Q: The target is the 10 kDa chaperonin from Rhodospirillales: MAIAERVIFQPYVEAKRGGGVKPGLPVACRSPEDGQRRAEKAMAGGMIVGGHVVRIMADEDAGDYGEPEFLHVYGRVPEAA

The starting binder is a nanobody, numbered sequentially rather than by an antibody scheme: DVQLVESGGGLVQPGGSLRLSCAASGFTFSRYTMGWFRQAPGKEREFIGAIYPRMLVTFYAVSVKGRFTISRDNSKNTLYLQMNSLRPEDTAVYYCAAKRGLGSLRKGNFDYWGQGTLVTVSS

Co-folded model of the target and the binder:
Amino acid sequence: MAIAERVIFQPYVEAKRGGGVKPGLPVACRSPEDGQRRAEKAMAGGMIVGGHVVRIMADEDAGDYGEPEFLHVYGRVPEAA
Amino acid sequence: DVQLVESGGGLVQPGGSLRLSCAASGFTFSRYTMGWFRQAPGKEREFIGAIYPRMLVTFYAVSVKGRFTISRDNSKNTLYLQMNSLRPEDTAVYYCAAKRGLGSLRKGNFDYWGQGTLVTVSS
Repeated sequence: MAIAERVIFQPYVEAKRGGGVKPGLPVACRSPEDGQRRAEKAMAGGMIVGGHVVRIMADEDAGDYGEPEFLHVYGRVPEAA
Repeated sequence: DVQLVESGGGLVQPGGSLRLSCAASGFTFSRYTMGWFRQAPGKEREFIGAIYPRMLVTFYAVSVKGRFTISRDNSKNTLYLQMNSLRPEDTAVYYCAAKRGLGSLRKGNFDYWGQGTLVTVSS
């Protein structure tokens, strides 16, 4: 019944053996602005090679998760689809 | 030719744990959203949880949140479901499912389904 916003910062790190990028542990964010701040800090720190800030609208009680909205894209990310 | 094969089901006592696996073949596993559904006798197939491709973002039905953990190993083309603190109402046939890319996680959006593995939680 209740629709909620999930904002997630998904970092990417360099894959071993030259395999491009692989996902790191996603970070739940309080807001799109929080996600942007976290992503920019991580990029500046040099510990990741790329990232997504993603918003998903969900009715978790109904198990109904909408299409993700990519709010920000940083650096190197995996090819879509 | 696409195959999803679940394993790891069985009989377990309330409060126990089981780990289900889903071996996938016939498609580029790393590009697919993988999900778990279950169907108890007399009920409709119900969403349990899912994990996005290329991202480690996971989703859980409220009824299993905190007790079940979904993971995937793209190098082995395998999806996992760790089920802890099992209850009798978790008794069901558990299905692995796959859909290309991201989007809605309703059962109608999943293209491929396994045969199911039975989990029975009973004294």

A: All structures and binding effects here are computed, not measured.

Q: Round one changes binder methionine 55, in the CDR2 loop and resting on target Gln10, to arginine. Is that likely to hurt the interaction?

A: No, it is predicted to stay about the same. Arg55 makes a backbone hydrogen bond to target Tyr12 and meets His52 and Phe70, apparently an even trade. The starting design remains the current lead.

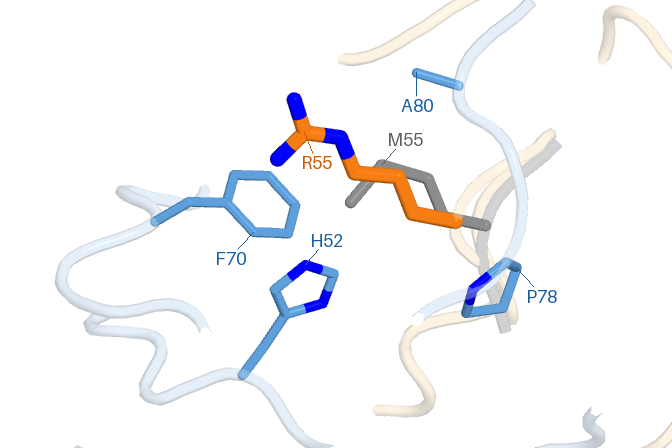
Methionine 55 to arginine on the new pose, with the old side chain gray, the new orange, and target His52 and Phe70 blue. Here and below, any dashes link polar atoms that lie close in one sampled model; the text follows the consensus of the predictions, so the two can differ.

Q: Binder Phe59, in CDR2, lies against target Arg6, Ile56 and Tyr65. Does phenylalanine 59 to isoleucine raise predicted affinity?

A: No, predicted affinity is essentially unchanged, and the edit is not kept. Ile59 loses target Arg6 but retains Ile56 and Tyr65, suggesting that a sizeable nonpolar side chain can stand in for the ring.

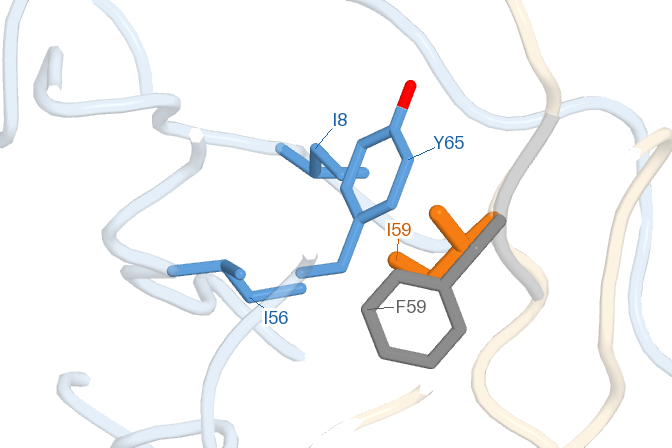
Phenylalanine 59 to isoleucine on the new pose, with target Ile8, Ile56 and Tyr65.

Q: At that same contact, does binding survive phenylalanine 59 to tyrosine intact?

A: No, modelled binding weakens. The variant cannot be placed reliably on the target, so the reason is uncertain, but the added hydroxyl may be costly to bury in nonpolar surroundings.

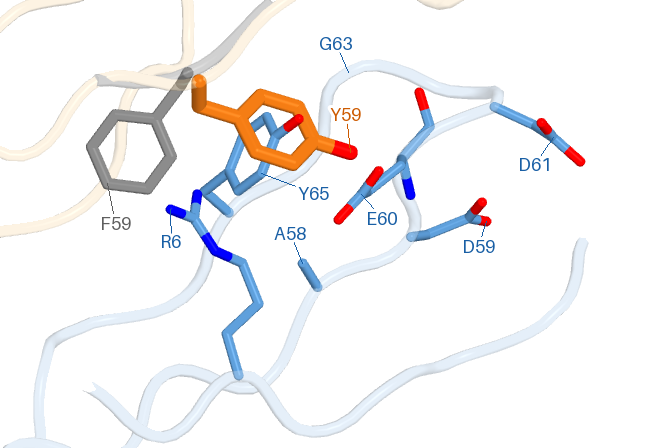
Phenylalanine 59 to tyrosine on the earlier pose, with target Arg6, Glu60 and Tyr65.

Q: Binder Leu56, in CDR2, touches target Pro23 and Pro26 and has a backbone hydrogen bond to Gln10. Does leucine 56 to aspartate gain or lose computed affinity?

A: Neither; computed affinity is roughly conserved, and the current lead stays. Asp56 keeps only target Pro23, so the contacts don't explain why it is tolerated.

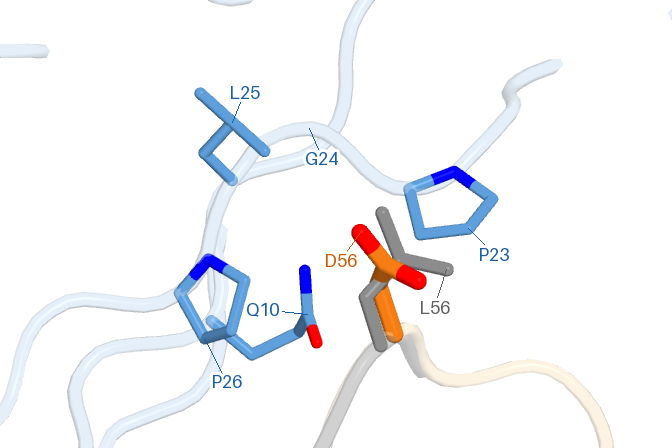
Leucine 56 to aspartate, with target Gln10, Pro23 and Pro26.

Q: Binder Arg100, in CDR3, only grazes target Ala81. What is your best estimate for arginine 100 to glycine?

A: It weakens binding, by this estimate, and no dependable pose emerges. So faint a contact hardly explains that; glycine's flexibility may instead unsettle the loop.

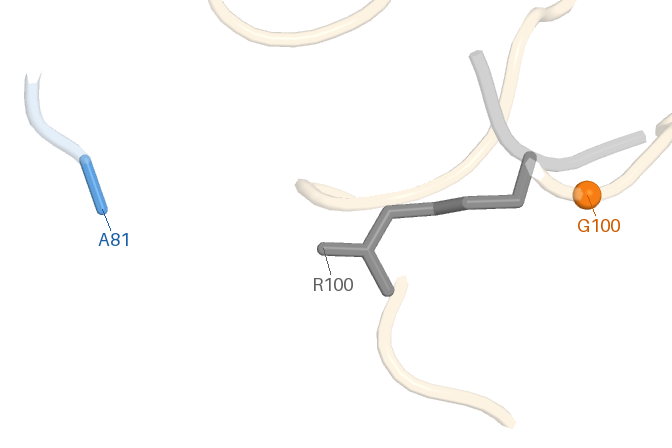
Arginine 100 to glycine, with target Ala81.

Q: Binder Leu102, in CDR3, sits against target Pro68 and Phe70. Is the leucine 102 to phenylalanine variant predicted to bind more tightly than the current lead?

A: Yes, tighter binding is predicted, and it becomes the current lead. Phe102 has the same two partners, but an aromatic face probably fits the proline and phenyl rings better than a branched chain does.

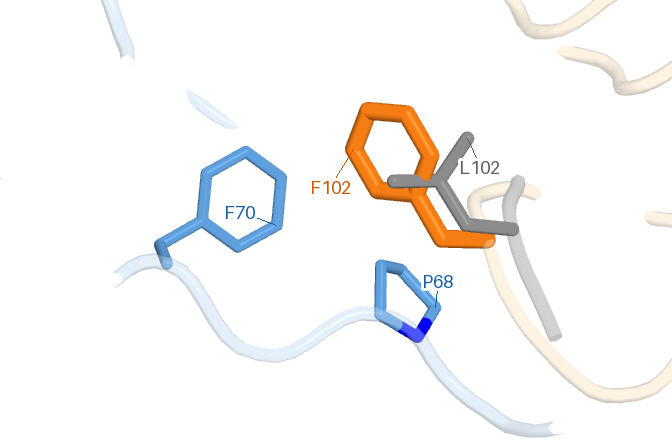
Leucine 102 to phenylalanine, with target Pro68 and Phe70.

Q: Nearby, binder Ser104 just brushes the target from Asp64 to Glu67. Is serine 104 to alanine likely to hurt?

A: No, it is expected to help, and it joins Phe102 in the current lead. Ala104 settles against target Gly66, while binder Val62 picks up target Asp61. A small methyl group may fit close to glycine without the cost of stripping water from a hydroxyl.

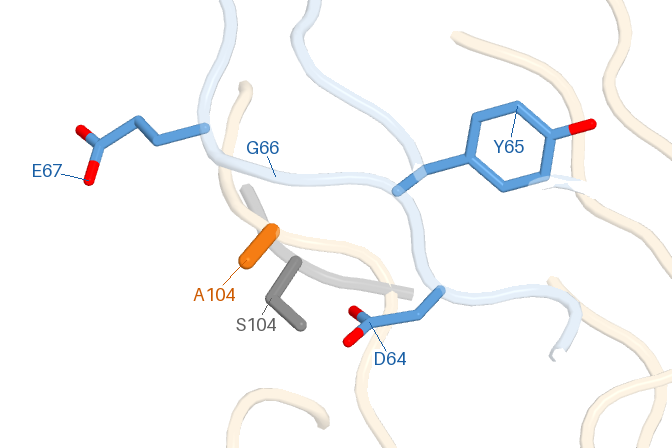
Serine 104 to alanine, with target Asp64, Tyr65, Gly66 and Glu67.

Q: Binder Met55 now touches target Gln10, His52 and Phe70. In this setting, is methionine 55 to arginine a predicted gain in affinity?

A: No, predicted affinity falls sharply. Arg55 again makes a backbone hydrogen bond to target Tyr12, but the binder shifts, and its Arg31, Phe47 and Arg54 lose target Ala81, Gly63 and Pro78, respectively. New contacts elsewhere apparently fail to compensate, so an edit that is neutral in one design can be costly in another.

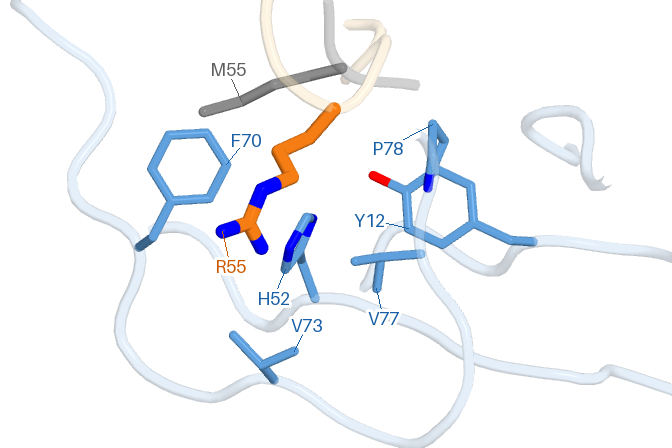
Methionine 55 to arginine on the new pose, with target Tyr12, His52 and Phe70.

Q: Binder Thr58, in CDR2, has a backbone hydrogen bond to Arg6 on a target strand. Does binding survive threonine 58 to isoleucine intact?

A: No, modelled binding weakens greatly. The pose moves, and Ile58 takes over binder Leu56's partners, bonding to target Gln10 and touching Pro23 and Pro26. The greasier side chain may favor the prolines and pull the loop out of register.

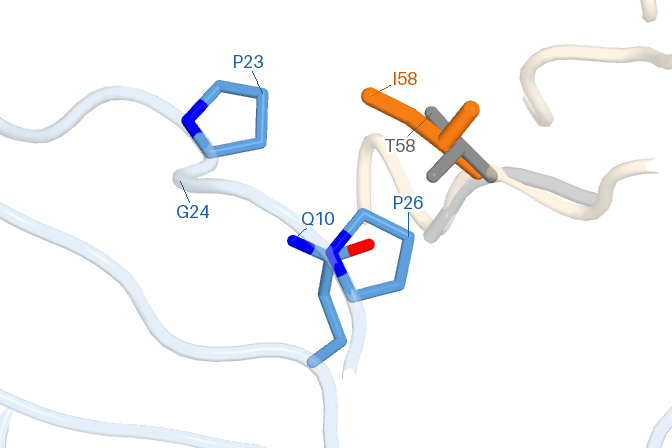
Threonine 58 to isoleucine on the new pose, with target Gln10, Pro23 and Pro26.

Q: Binder Arg31, in CDR1, forms a salt bridge with target Glu79 and touches Ala81. Does arginine 31 to threonine gain or lose computed affinity?

A: Neither; it is computed to be about level, and Arg31 stays. Thr31 keeps target Ala81, while the salt bridge and binder Val62's contact with target Asp61 disappear. Both seem to contribute little.

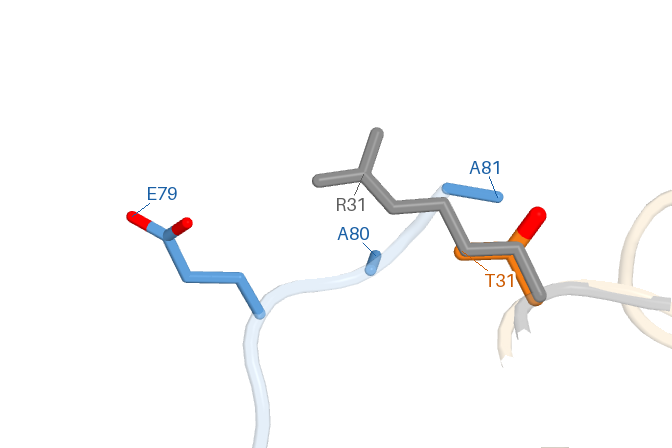
Arginine 31 to threonine, with target Glu79, Ala80 and Ala81.

Q: Round eleven changes binder alanine 104, against target Gly66, to glutamine. Would you estimate that this strengthens, weakens or preserves binding?

A: Weakens, by this estimate. Gln104 still meets target Gly66, and binder Pro53 gains target Ala81, but binder Val57 and Val62 lose target Pro26 and Asp61. With serine also behind alanine, this spot seems to prefer something small and nonpolar.

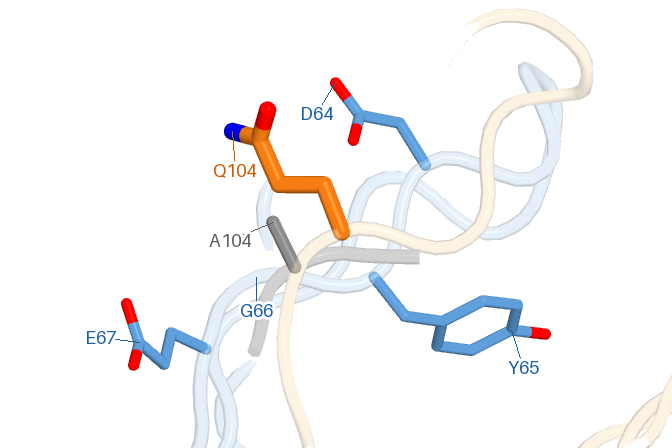
Alanine 104 to glutamine, with target Tyr65, Gly66 and Glu67.

Q: Binder Phe59 still rests on target Arg6, Ile56 and Tyr65. Does phenylalanine 59 to lysine give tighter predicted binding than the current lead?

A: No, predicted binding is far weaker. There is no trustworthy pose to inspect, but a positive charge plausibly suits neither the nonpolar patch nor target Arg6.

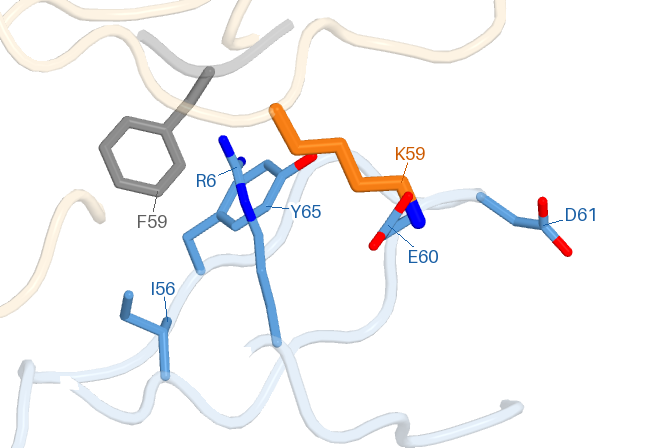
Phenylalanine 59 to lysine on the earlier pose, with target Arg6, Ile56 and Tyr65.

Q: Binder Lys99, in CDR3, has no consistent contact with the target. Is lysine 99 to leucine likely to hurt the interaction?

A: No, it is predicted to help, and the current lead now carries Leu99 too. Leucine makes no lasting target contact either, so contacts don't explain the gain. It might steady the loop from within.

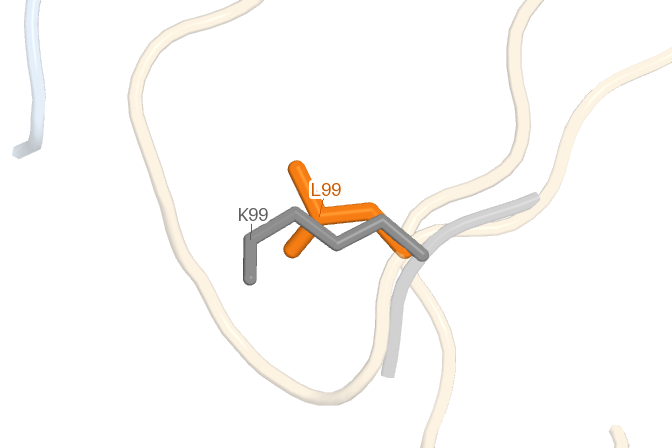
Lysine 99 to leucine, with no target residue near enough to draw.

Q: Is phenylalanine 59 to valine, at the binder's contact with target Arg6, Ile56 and Tyr65, expected to raise affinity?

A: No, it reduces expected affinity. Val59 reaches only target Tyr65. Binder Tyr52 picks up target Ile56, but binder Thr58 loses its hydrogen bond to target Arg6. Valine is probably too short to fill the space.

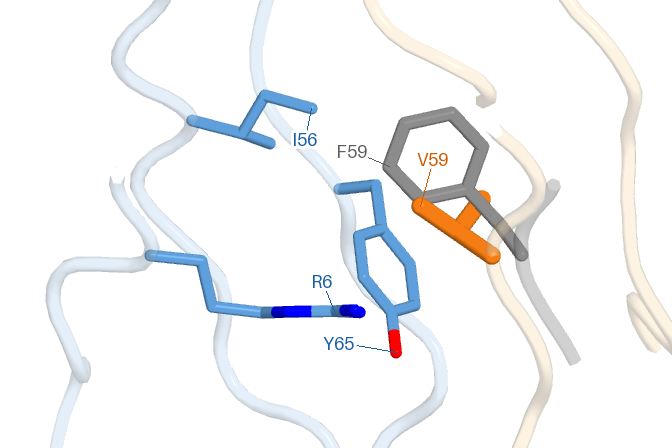
Phenylalanine 59 to valine, with target Arg6, Ile56 and Tyr65.

Q: Binder Phe102 lies on target Pro68 and Phe70. Does binding survive the reversal, phenylalanine 102 to leucine, intact?

A: No, modelled binding drops steeply. Leu102 touches both residues, yet binder Thr58 loses its bond to target Arg6. The ring's fit may help seat the wider interface.

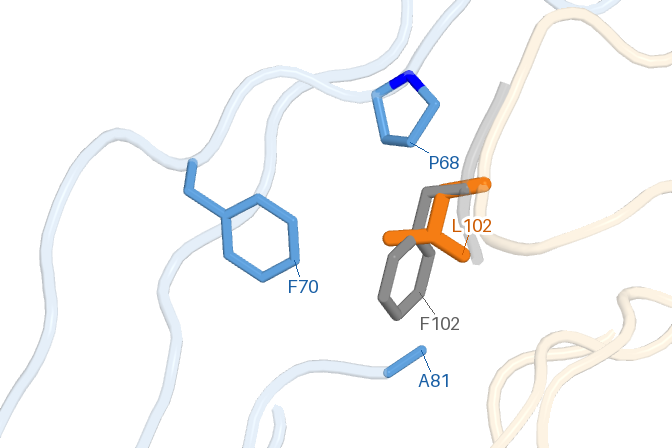
Phenylalanine 102 to leucine, with target Pro68, Phe70 and Ala81.

Q: Binder Leu56 still bonds through the backbone to target Gln10 and touches Pro23 and Pro26. Does leucine 56 to tyrosine gain or lose predicted affinity?

A: It loses a great deal, in the prediction. Tyr56 keeps those contacts and adds target Gly24, so they don't account for the loss. The bulky, hydroxyl-bearing ring may fit poorly against this target loop.

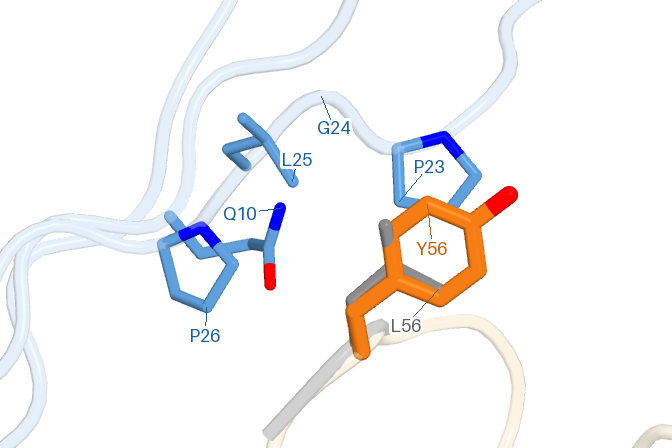
Leucine 56 to tyrosine, with target Gln10, Pro23, Gly24 and Pro26.

Q: From those same contacts, what is your estimate for leucine 56 to aspartate in the current lead?

A: It weakens binding, by this estimate. Asp56 keeps leucine's partners, but binder Met55 and Val57 lose target His52 and Pro26. The charge may disturb neighboring packing, though its neutral result in the starting design suggests that the cost depends on context.

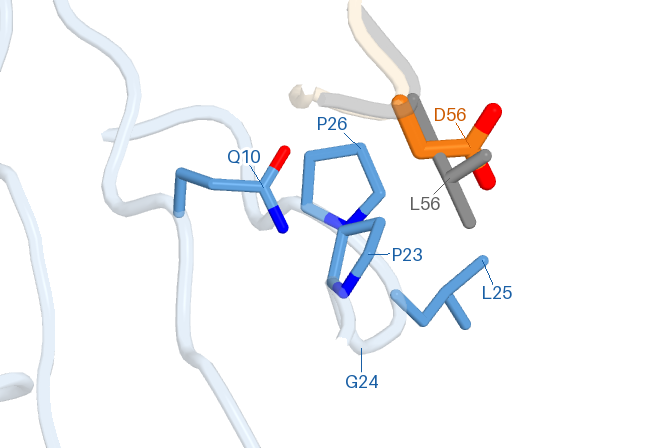
Leucine 56 to aspartate, with target Gln10, Pro23 and Pro26.

Q: Round eighteen revisits binder phenylalanine 59 to tyrosine, against target Arg6, Ile56 and Tyr65. Is it computed to bind more tightly than the current lead?

A: No, computed binding is much weaker. Tyr59 keeps target Ile56 and Tyr65 but loses Arg6, while binder Thr58 and Val62 lose their links to target Arg6 and Asp61. Again, the hydroxyl seems hard to accommodate.

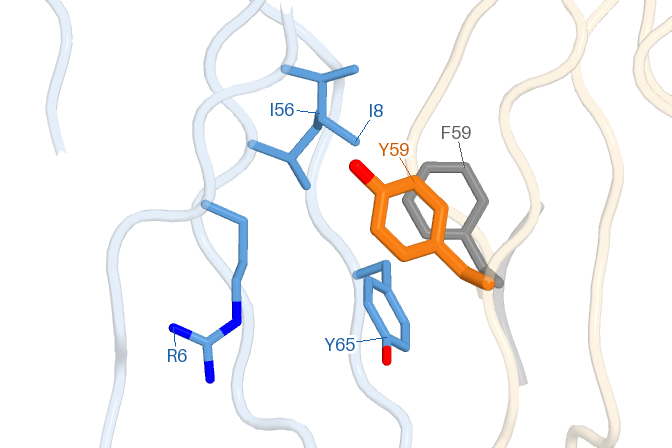
Phenylalanine 59 to tyrosine, with target Arg6, Ile8, Ile56 and Tyr65.

Q: Which design is best overall?

A: The one combining leucine 102 to phenylalanine, serine 104 to alanine and lysine 99 to leucine, predicted to bind far better than the start: DVQLVESGGGLVQPGGSLRLSCAASGFTFSRYTMGWFRQAPGKEREFIGAIYPRMLVTFYAVSVKGRFTISRDNSKNTLYLQMNSLRPEDTAVYYCAALRGFGALRKGNFDYWGQGTLVTVSS

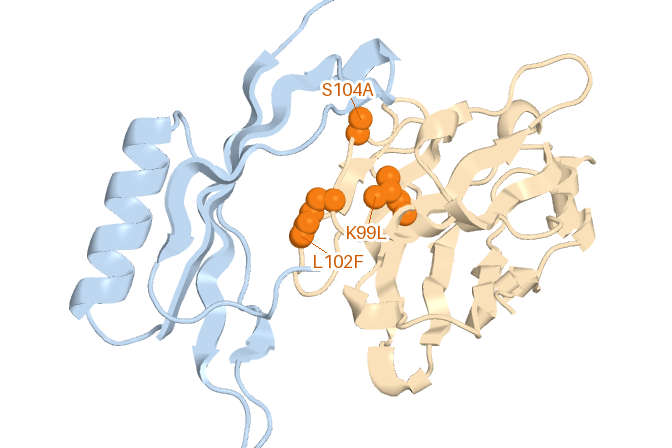
The whole final complex, target pale blue and binder pale orange, with side chains that differ from the start as orange spheres.

Q: What does this target want from a binder?

A: The predictions favor nonpolar packing around backbone hydrogen bonds, which link binder Leu56 to target Gln10, binder Thr58 to target Arg6, and binder Tyr60 and Leu105 to target Tyr65.

In the binder's CDR2, they favor methionine at 55, leucine at 56 beside the target's prolines, threonine at 58, and a large nonpolar residue at 59 against target Ile56 and Tyr65. In CDR3, they favor phenylalanine at 102 on target Pro68 and Phe70, a small alanine at 104 against target Gly66, and leucine at 99, away from direct contact. Binder Arg31's salt bridge looks dispensable, while that between binder Arg106 and target Asp64 is untested.

They disfavor a hydroxyl, a positive charge or a short side chain at binder position 59, tyrosine at 56, glycine at 100 and glutamine at 104. In the improved designs, they also disfavor aspartate at 56, along with arginine at 55 and isoleucine at 58, the two edits that visibly shift the modelled pose.